Side-chain edits at the interface of a minibinder and a Dacrymycetaceae NADP-binding protein

The starting design was a 67-residue minibinder of three helices and a long C-terminal loop, modelled against an NADP-binding protein from Dacrymycetaceae with its third helix at the centre of the interface. All structures and binding changes described here were computed, not measured in the laboratory.

Target sequence: MAPTVYLVSGTNRGIGLALVTQLATLPETIVFAGTRDPASAKDLHALQSKYPDKVHIVKLTSANKEDNAAAVANIEEVAGRLDVVIANAGISNALYTPLEVPMEAMKEHYEVNVLGPLVLFQNVYPLLQKSTSKPKFAVVSSYVGSIAGGTMVRANSTAYGTSKAAVNWLSAKLYHEYPDLISISFHPGLVDTDMSAYAIARSPEMAHIPMITSEECAKGILNVLETAEKREGEGPKFTNWDGSMSPW

Starting binder sequence: SFREVLIELTRAVARDKKIDEAGTKQFIKQVKEAPPEDLYDYFFFLLIPYNNSDDDGDDDGKIRLYV

Co-folded model of the target and the binder:
Amino acid sequence: MAPTVYLVSGTNRGIGLALVTQLATLPETIVFAGTRDPASAKDLHALQSKYPDKVHIVKLTSANKEDNAAAVANIEEVAGRLDVVIANAGISNALYTPLEVPMEAMKEHYEVNVLGPLVLFQNVYPLLQKSTSKPKFAVVSSYVGSIAGGTMVRANSTAYGTSKAAVNWLSAKLYHEYPDLISISFHPGLVDTDMSAYAIARSPEMAHIPMITSEECAKGILNVLETAEKREGEGPKFTNWDGSMSPW
Amino acid sequence: SFREVLIELTRAVARDKKIDEAGTKQFIKQVKEAPPEDLYDYFFFLLIPYNNSDDDGDDDGKIRLYV
């Protein structure tokens, strides 16, 4: 039985690392783990050592055409096709209101969070066309980018939010433009970190905040992707990690 | 208080993710002025940089927030 071939971007930690970790344990599955700096990706190397035939590390810098082309060439040589691509790489490093956000912060978020998935799609699409099933292209977006609801979040999310709204539009456009492609956008939920444990220890009243682990987020995303289909009468989906619908 | 913890966390995240000083000060000002029901939104936003891989490739992925 031929393996299912995944590519995930942004895999050196967080949700991306959790995705690669879980994919490595699945039968009949190969995962290409994209990271900007393979040499410094200790946890990815540990996974590759544990699952040498299942985990392949590739250099992949968001929106970098040469890295994307080289990664695709490597995937074609090793596996010959792609079945599922998860565009997970992203940034959120600008804490500004609309009035005060620097233009360079806006441009950087657009490049990494929007052009990153677009360039990745452009490079992987020929390999996705070689899939023996209906191939999937997923983006890890955010509710913060929801026009219907995310703009009400009281945080300095101008650069991040606009970039995630833009990538949502791109995901929906890919759904319609490429009938044989399942294009889907995810809100990953409120993912727990060492930060939340620290906050709860100092303010125990915060223990009721509903958060999930990176592992739970990754499992949810993979469950949705396993059963994702294009059905007559349905449109593109912006879905939560748990499979419920998120408003665009 | 959660507000005081959130201010402390904001400074730590800014150091770890190399967020500029002007943005950090603006965020802290808003946290200081926010009604209590809004504080969860600011906390949620501080977690976002740790959802996705950042591009810096930090050695252990841990937040250097504690003292």
């Amino acid at each position: 039985m031929a393996p299912t071939v995944y590519l995930v971007s942004g895999t050196n930690r967080g949700i991306g690392l959790a995705l690669v970790t879980q994919l490595a344990t699945l039968p009949e599955t190969i995962v290409f783990a994209g990271t900007r700096d393979p040499a410094s990706a200790k946890d990815l190397h540990a996974l590759q050592s544990k699952y040498p035939d299942k985990v392949h590390i590739v250099k992949l810098t968001s929106a970098n055409k040469e890295d994307n082309a080289a990664a695709v060439a490597n995937i074609e040589e090793v596996a010959g096709r792609l079945d599922v691509v998860i565009a997970n790489a992203g940034i959120s490093n600008a804490l500004y209101t609309p009035l005060e956000v620097p233009m360079e912060a806006m441009k950087e978020h657009y490049e990494v969070n929007v052009l990153g998935p677009l360039v990745l799609f452009q490079n992987v699409y020929p390999l996705l066309q070689k899939s023996t099933s209906k191939p999937k292209f997923a983006v890890v977006s955010s509710y913060v980018g929801s026009i219907a609801g995310g703009t009400m979040v009281r945080a300095n999310s101008t650069a991040y939010g606009t970039s995630k709204a833009a990538v949502n539009w791109l995901s929906a456009k890919l759904y319609h433009e490429y009938p044989d492609l399942i294009s889907i956008s995810f809100h990953p939920g409120l993912v727990d970190t060492d930060m939340s444990a620290y906050a709860i220890a100092r303010s125990p009243e915060m223990a009721h905040i509903p958060m999930i682990t990176s592992e739970e987020c990754a499992k949810g995303i993979l469950n949705v992707l396993e059963t994702a289909e294009k059905r007559e009468g349905e449109g593109p989906k912006f879905t939560n990690w748990d499979g419920s619908m998120s408003p665009w | 208080s959660f507000r005081e913890v959130l201010i402390e966390l904001t400074r730590a995240v800014a150091r770890d993710k190399k967020i500029d000083e002007a943005g950090t000060k603006q965020f802290i000002k808003q946290v200081k002025e926010a009604p209590p029901e809004d504080l969860y939104d600011y906390f949620f936003f501080l977690l976002i940089p740790y959802n996705n891989s950042d591009d810096d490739g930090d050695d252990d992925g841990k937040i250097r927030l504690y003292v």

The binder's third helix laid a hydrophobic stretch, Phe43 to Ile48, against target residues including Leu95, Tyr160, Leu190 and Met195. Its first helix rested on the target helix carrying Tyr198 and Arg202, its second lay along target Leu95 to Glu100, and its acidic loop reached target Arg36. Each round edited the parent sequence, meaning the best design up to that point.

Round 1 combined Tyr40→Val, Leu47→Val and Ile63→Ser. Binder Tyr40 had rested on target Met206 and Ile209, Leu47 on target Leu190, Thr193 and Met195, and Ile63 on that same methionine. Predicted binding was essentially unchanged, and the parent sequence was retained. Val40 kept only target Ile209 and Val47 only target Met195, while Ser63 hydrogen-bonded to target Arg13. The lost packing may have been unimportant, or offset by new contacts.

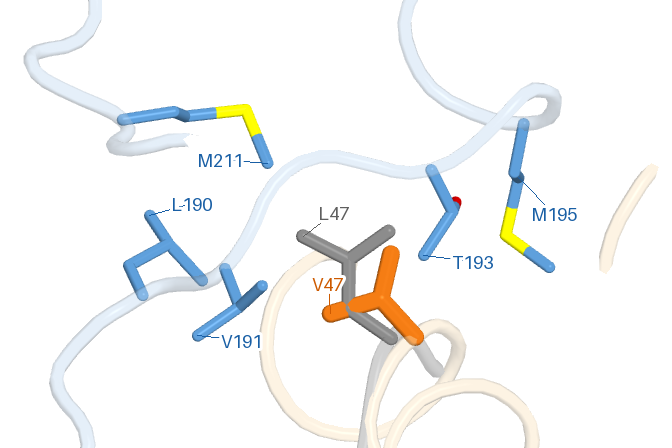
Leu47→Val, with the old side chain in gray, the new one in orange, and target residues including Leu190, Thr193 and Met195 in blue. Throughout, dashed lines are the polar contacts of just the one model drawn; only those that persist from model to model count as bonds in the text.

Round 2 tested Leu47→Tyr alone, again replacing the leucine that lay against target Leu190, Thr193 and Met195. The edit was predicted to impair binding and was discarded. The tyrosine could not be placed with confidence, so its contacts offered no explanation. Since valine had been tolerated alongside other edits, the site may simply lack room for a large, polar-tipped ring.

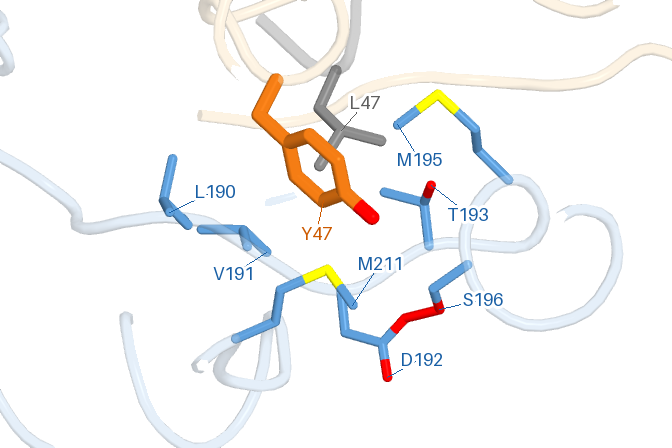
Leu47→Tyr among target Leu190, Thr193, Met195 and Met211.

In round 3, Lys17→Tyr replaced a binder lysine that sat near the like charge of target Arg13. The calculation showed no clear preference, and the lysine stayed. Tyr17 formed a hydrogen bond with the arginine, but contacts shifted elsewhere, and a backbone hydrogen bond between binder Asn51 and target Ile15 disappeared. Any relief of repulsion may have been cancelled by such losses.

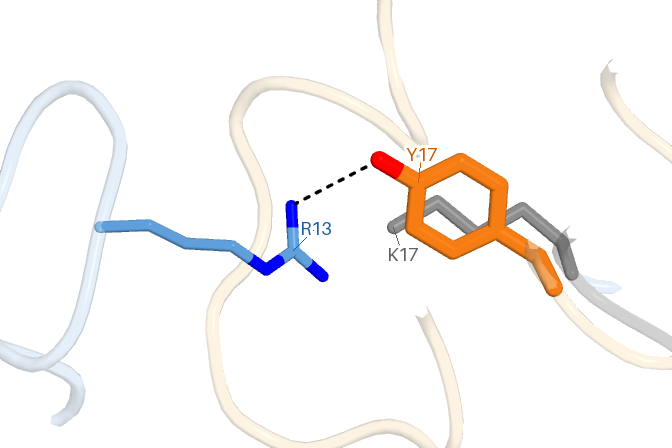
Lys17→Tyr beside target Arg13.

Round 4 introduced Tyr66→Pro near the binder's C terminus, where the tyrosine had made no consistent contact with the target. The result was a predicted gain, and the edit entered the parent sequence. Pro66 settled against target Tyr198, although binder Glu8 lost its salt bridge to target Arg202. Proline restricts the backbone and packs well on aromatic rings, so it plausibly gave a loose tail a place to dock.

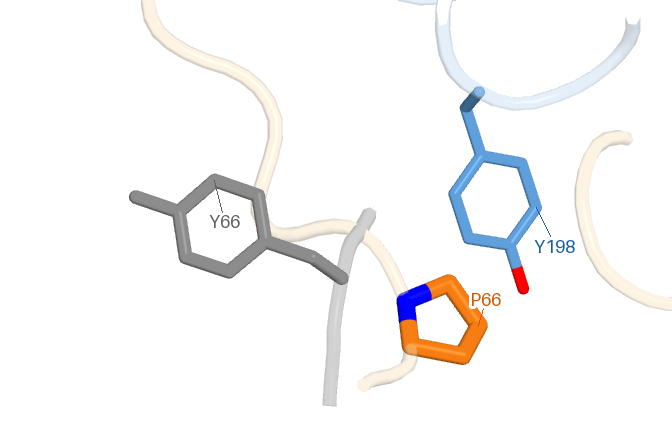
Tyr66→Pro beside target Tyr198.

Round 5 altered the third helix with Asp41→Ser, Phe45→Met and Pro49→Thr. Binder Asp41 had contacted target Val153 and Arg154, and Phe45 had lain among target Leu95, Ala155, Asn156, Ser157 and Tyr160. Pro49 had touched target Ser92 and made a backbone hydrogen bond to target Arg13. The set was favored by the calculation, and all three edits were carried forward. Ser41 only grazed the target, Met45 kept the ring's partners except Asn156, and Thr49 hydrogen-bonded to target Ser92. Binder Asp54 also gained a salt bridge to target Arg36. The new polar contacts or the flexibility of methionine could have helped, but no edit was tested separately.

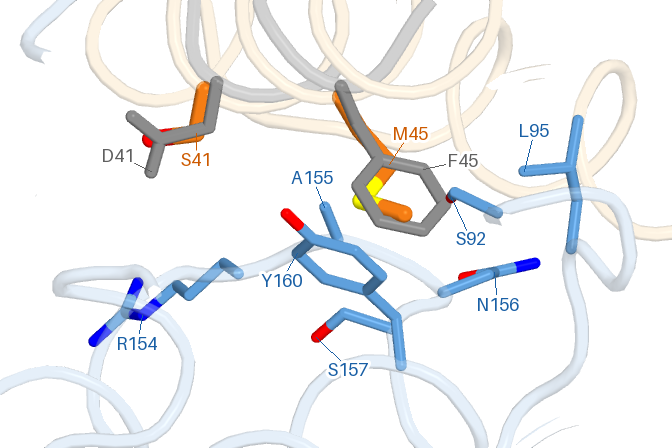
Phe45→Met and Asp41→Ser, with target Leu95, Arg154 to Ser157 and Tyr160.

In round 6, Asn52→Glu changed a binder loop residue that had contacted target Ile91 and hydrogen-bonded to target Tyr160 and the Ser92 backbone. This edit was expected to enhance affinity and was adopted. Glu52 kept the bond to Tyr160, lay along target Gly90 to Ser92, and bonded through its backbone to target Arg13. The longer side chain probably filled the site better, and its charge may have suited the nearby target Lys164.

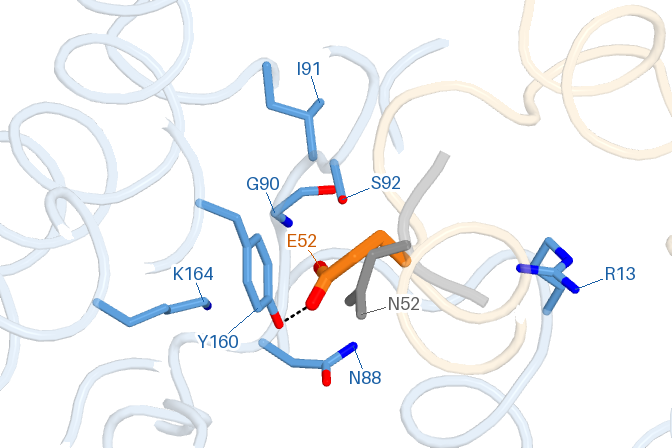
Asn52→Glu among target Arg13, Gly90 to Ser92, Tyr160 and Lys164.

Round 7 brought together Glu8→Trp, Leu9→Lys and Asp55→Glu. Binder Glu8 had hydrogen-bonded to target Tyr198, Leu9 had leaned on target Met195 and Tyr198, and Asp55 had only brushed target Arg36 and Ile91. A large predicted loss followed, and the set was dropped. Trp8 lay on Tyr198, Lys9 kept the leucine's neighbours and Glu55 remained peripheral, while binder Pro66 lost its contact with Tyr198. A charge on a hydrophobic patch, or a tryptophan crowding out the tail, could account for the loss, although these effects were not separated.

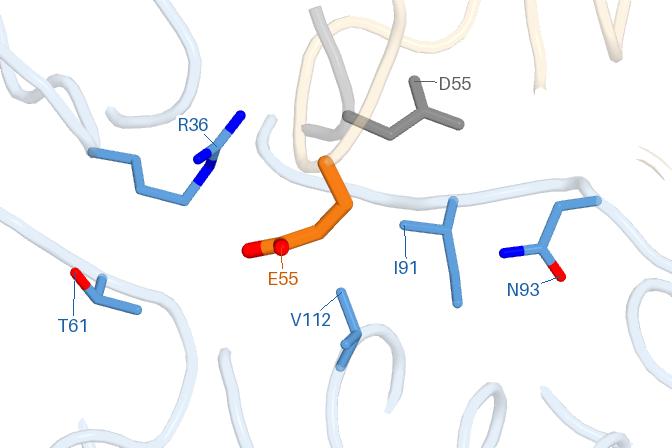
Asp55→Glu with target Arg36, Thr61, Ile91, Asn93 and Val112.

Round 8 comprised Ile19→Gln, Tyr42→Glu and Asp54→Ala. Binder Ile19 had sat against target Asn93 and Leu95, and Tyr42 against target Arg154 and Ala155, whereas Asp54 by then only skimmed target Arg36 and Gly90. Predicted binding was sharply reduced, so the parent sequence stood. Gln19 no longer reached Leu95, and Glu42 and Ala54 made only faint contacts. Lost hydrophobic packing and the removal of a negative charge near Arg36 were both plausible causes. Glu42 formed no salt bridge with Arg154, a reminder that neighbouring opposite charges need not pair.

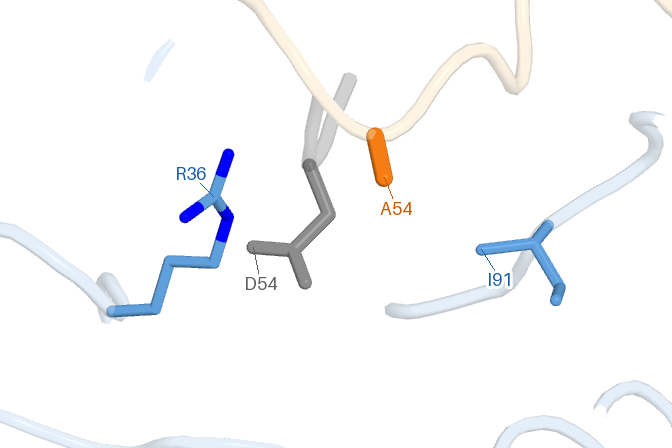
Asp54→Ala near target Arg36 and Ile91, with the old binder superimposed on the new pose.

In round 9, Asp38→Glu lengthened a binder side chain that formed a salt bridge with target Arg154. Expected affinity stayed about level, and the edit was not kept. Glu38 preserved the bridge and added some packing on the arginine, suggesting that either acid could serve here.

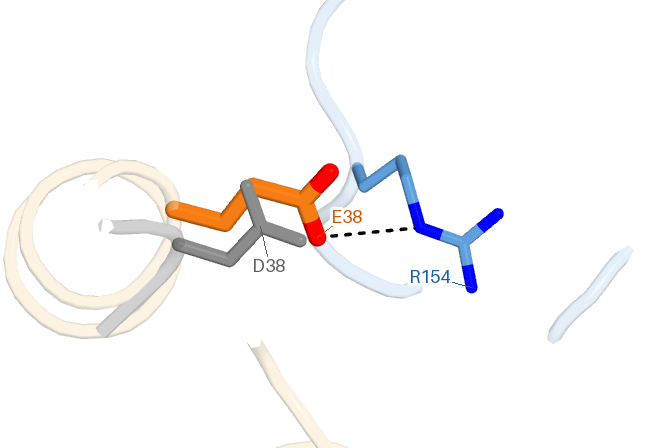
Asp38→Glu beside target Arg154.

Round 10 tested Ser53→Ala at a binder loop position that had touched target Gly10. There was no clear predicted gain or loss, and the serine remained. Ala53 made only glancing contact with target Arg13, while binder Asp56 gained a salt bridge to target Arg36. The hydroxyl apparently contributed little in this background.

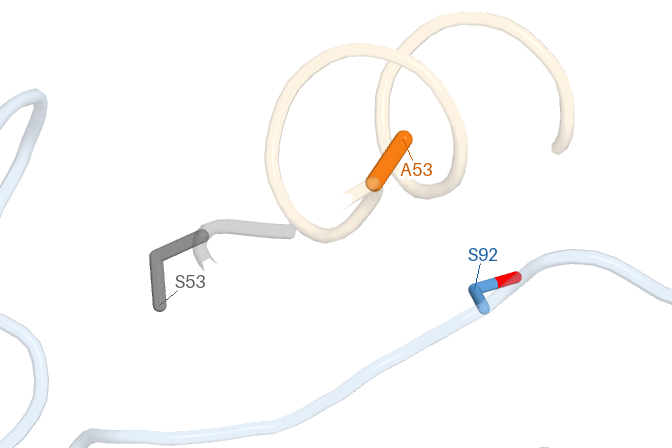
Ser53→Ala near target Ser92, with the old binder superimposed on the new pose.

Round 11 made the edit Tyr40→Pro, removing a ring that lay across target Met206, His208 and Ile209. The calculation was indifferent, and the parent sequence was retained. Pro40 scarcely reached Ile209, but binder Phe43 picked up target Met195 and Met211, which may have compensated.

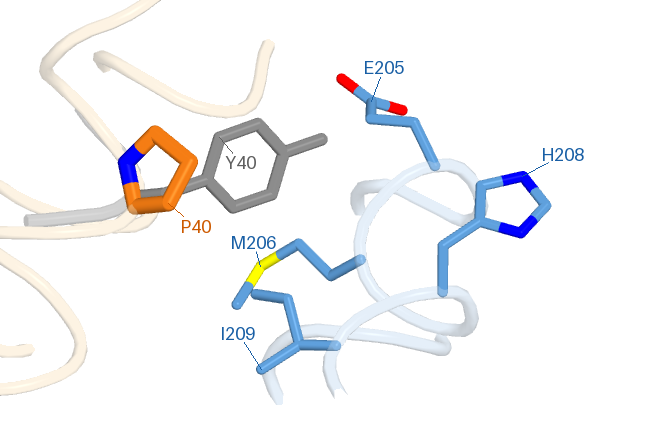
Tyr40→Pro with target Glu205, Met206, His208 and Ile209.

Round 12 tried Tyr40→Ile against the same target patch. Predicted binding was again about the same, and the tyrosine stayed. Ile40 contacted only target Ile209. Together with the valine and proline variants, this suggested that the ring's broader packing was dispensable.

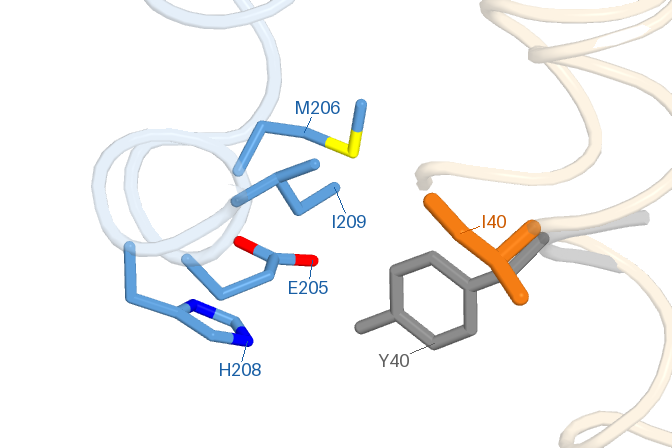
Tyr40→Ile with target Glu205, Met206, His208 and Ile209.

Round 13 combined Ile19→Gln, Gln30→Ser and Leu46→Phe. Binder Ile19 had contacted target Asn93 and Leu95, Gln30 had grazed target Thr97 and Asn156, and Leu46 had rested on target Met195. The set was neither favored nor disfavored by the calculation and was set aside. Gln19 had no stable partner, Ser30 hydrogen-bonded to Asn156, and Phe46 stayed on Met195. Because Ile19→Gln was tolerated here, the large predicted loss in round 8 more likely involved Tyr42→Glu or Asp54→Ala, unless the accompanying edits here masked its cost.

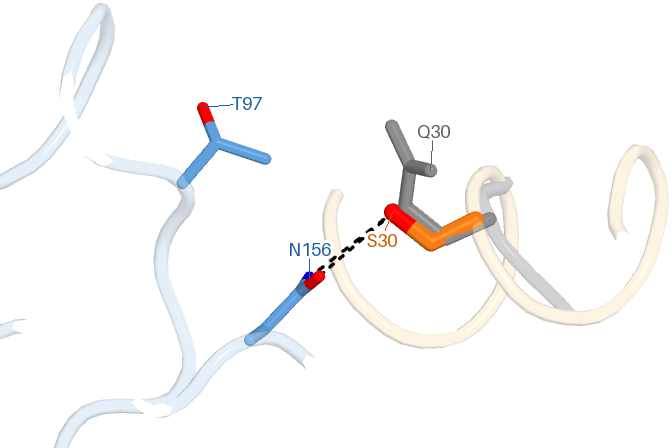
Gln30→Ser with target Thr97 and Asn156.

In round 14, Glu52→Ser shortened the binder residue that ran along target Gly90 to Ser92 and hydrogen-bonded to target Tyr160 and Arg13. The edit was expected to reduce affinity and was rejected. Ser52 retained only the contact with target Ile91. With glutamate preferred over both asparagine and serine, the position appeared to reward reach, negative charge or both.

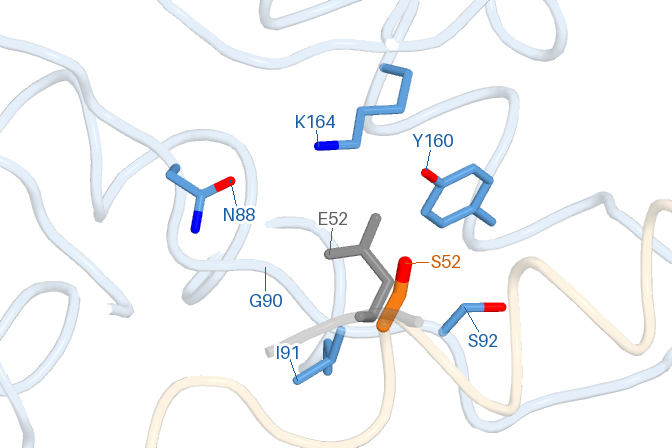
Glu52→Ser among target Asn88, Gly90 to Ser92, Tyr160 and Lys164.

Round 15 comprised Val5→Thr, Asp16→Tyr and Val67→Lys. Binder Val5 had sat against target Tyr198, Ala199 and Arg202, Asp16 had lacked a consistent partner, and Val67 had brushed target Arg202. The combination was predicted to improve binding and became the parent sequence. Thr5 kept the valine's neighbours, while Tyr16 only grazed target Arg13 and Lys67 lightly touched target Tyr198 and Arg202. These direct contacts did not explain the gain. It may have been indirect, since binder Tyr50 and Ser53 now lay against target Arg13, and Ser53 hydrogen-bonded to target Asn12.

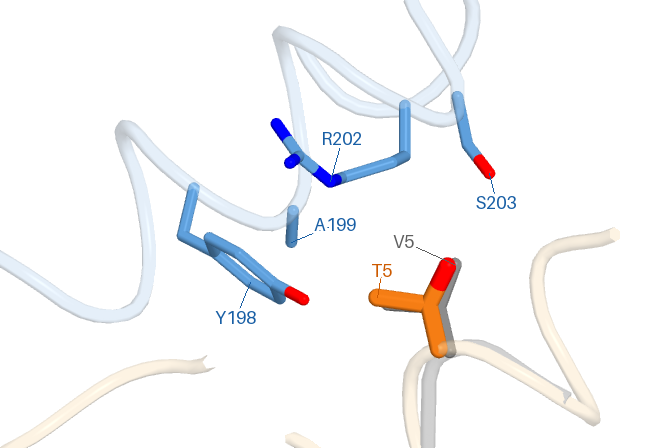
Val5→Thr with target Tyr198, Ala199, Arg202 and Ser203.

The design from round 15 was the best overall, carrying Val5→Thr, Asp16→Tyr, Asp41→Ser, Phe45→Met, Pro49→Thr, Asn52→Glu, Tyr66→Pro and Val67→Lys. Its predicted binding was greatly improved over the starting design, and its interface was modelled with confidence.

Final binder sequence: SFRETLIELTRAVARYKKIDEAGTKQFIKQVKEAPPEDLYSYFFMLLITYNESDDDGDDDGKIRLPK

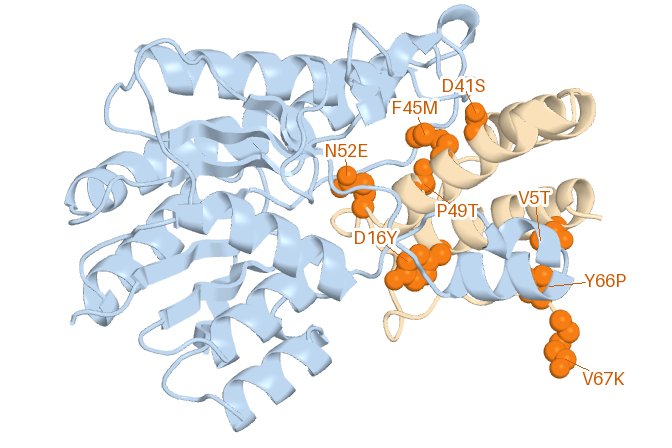
The whole final complex, with the target in pale blue, the binder in pale orange, and side chains that differ from the start as orange spheres.

Overall, the predictions favored a binder with a hydrophobic third helix followed by a polar, acidic loop. On the helix, binder Met45 and Ile48 met target Tyr160, Leu46 and Leu47 covered target Met195, aromatic Tyr42 lay on target Arg154 and Ala155, and Thr49 supplied a hydrogen bond to target Ser92. The best-isolated preferences were for proline at binder position 66, against target Tyr198, and glutamate at position 52, which in the final model bonded to target Tyr160 and formed a salt bridge with target Lys164. Binder Asp54 and Asp56 paired with target Arg36 and Arg13, respectively.

Binder positions 17, 38, 40 and 53 tolerated the substitutions tried, without predicted benefit. The calculation disfavored tyrosine at position 47 and a short serine at position 52. On the less certain evidence of combined edits, it also argued against a bulky residue at position 8 together with a charge at position 9, and against giving up both the ring at position 42 and the acid at position 54.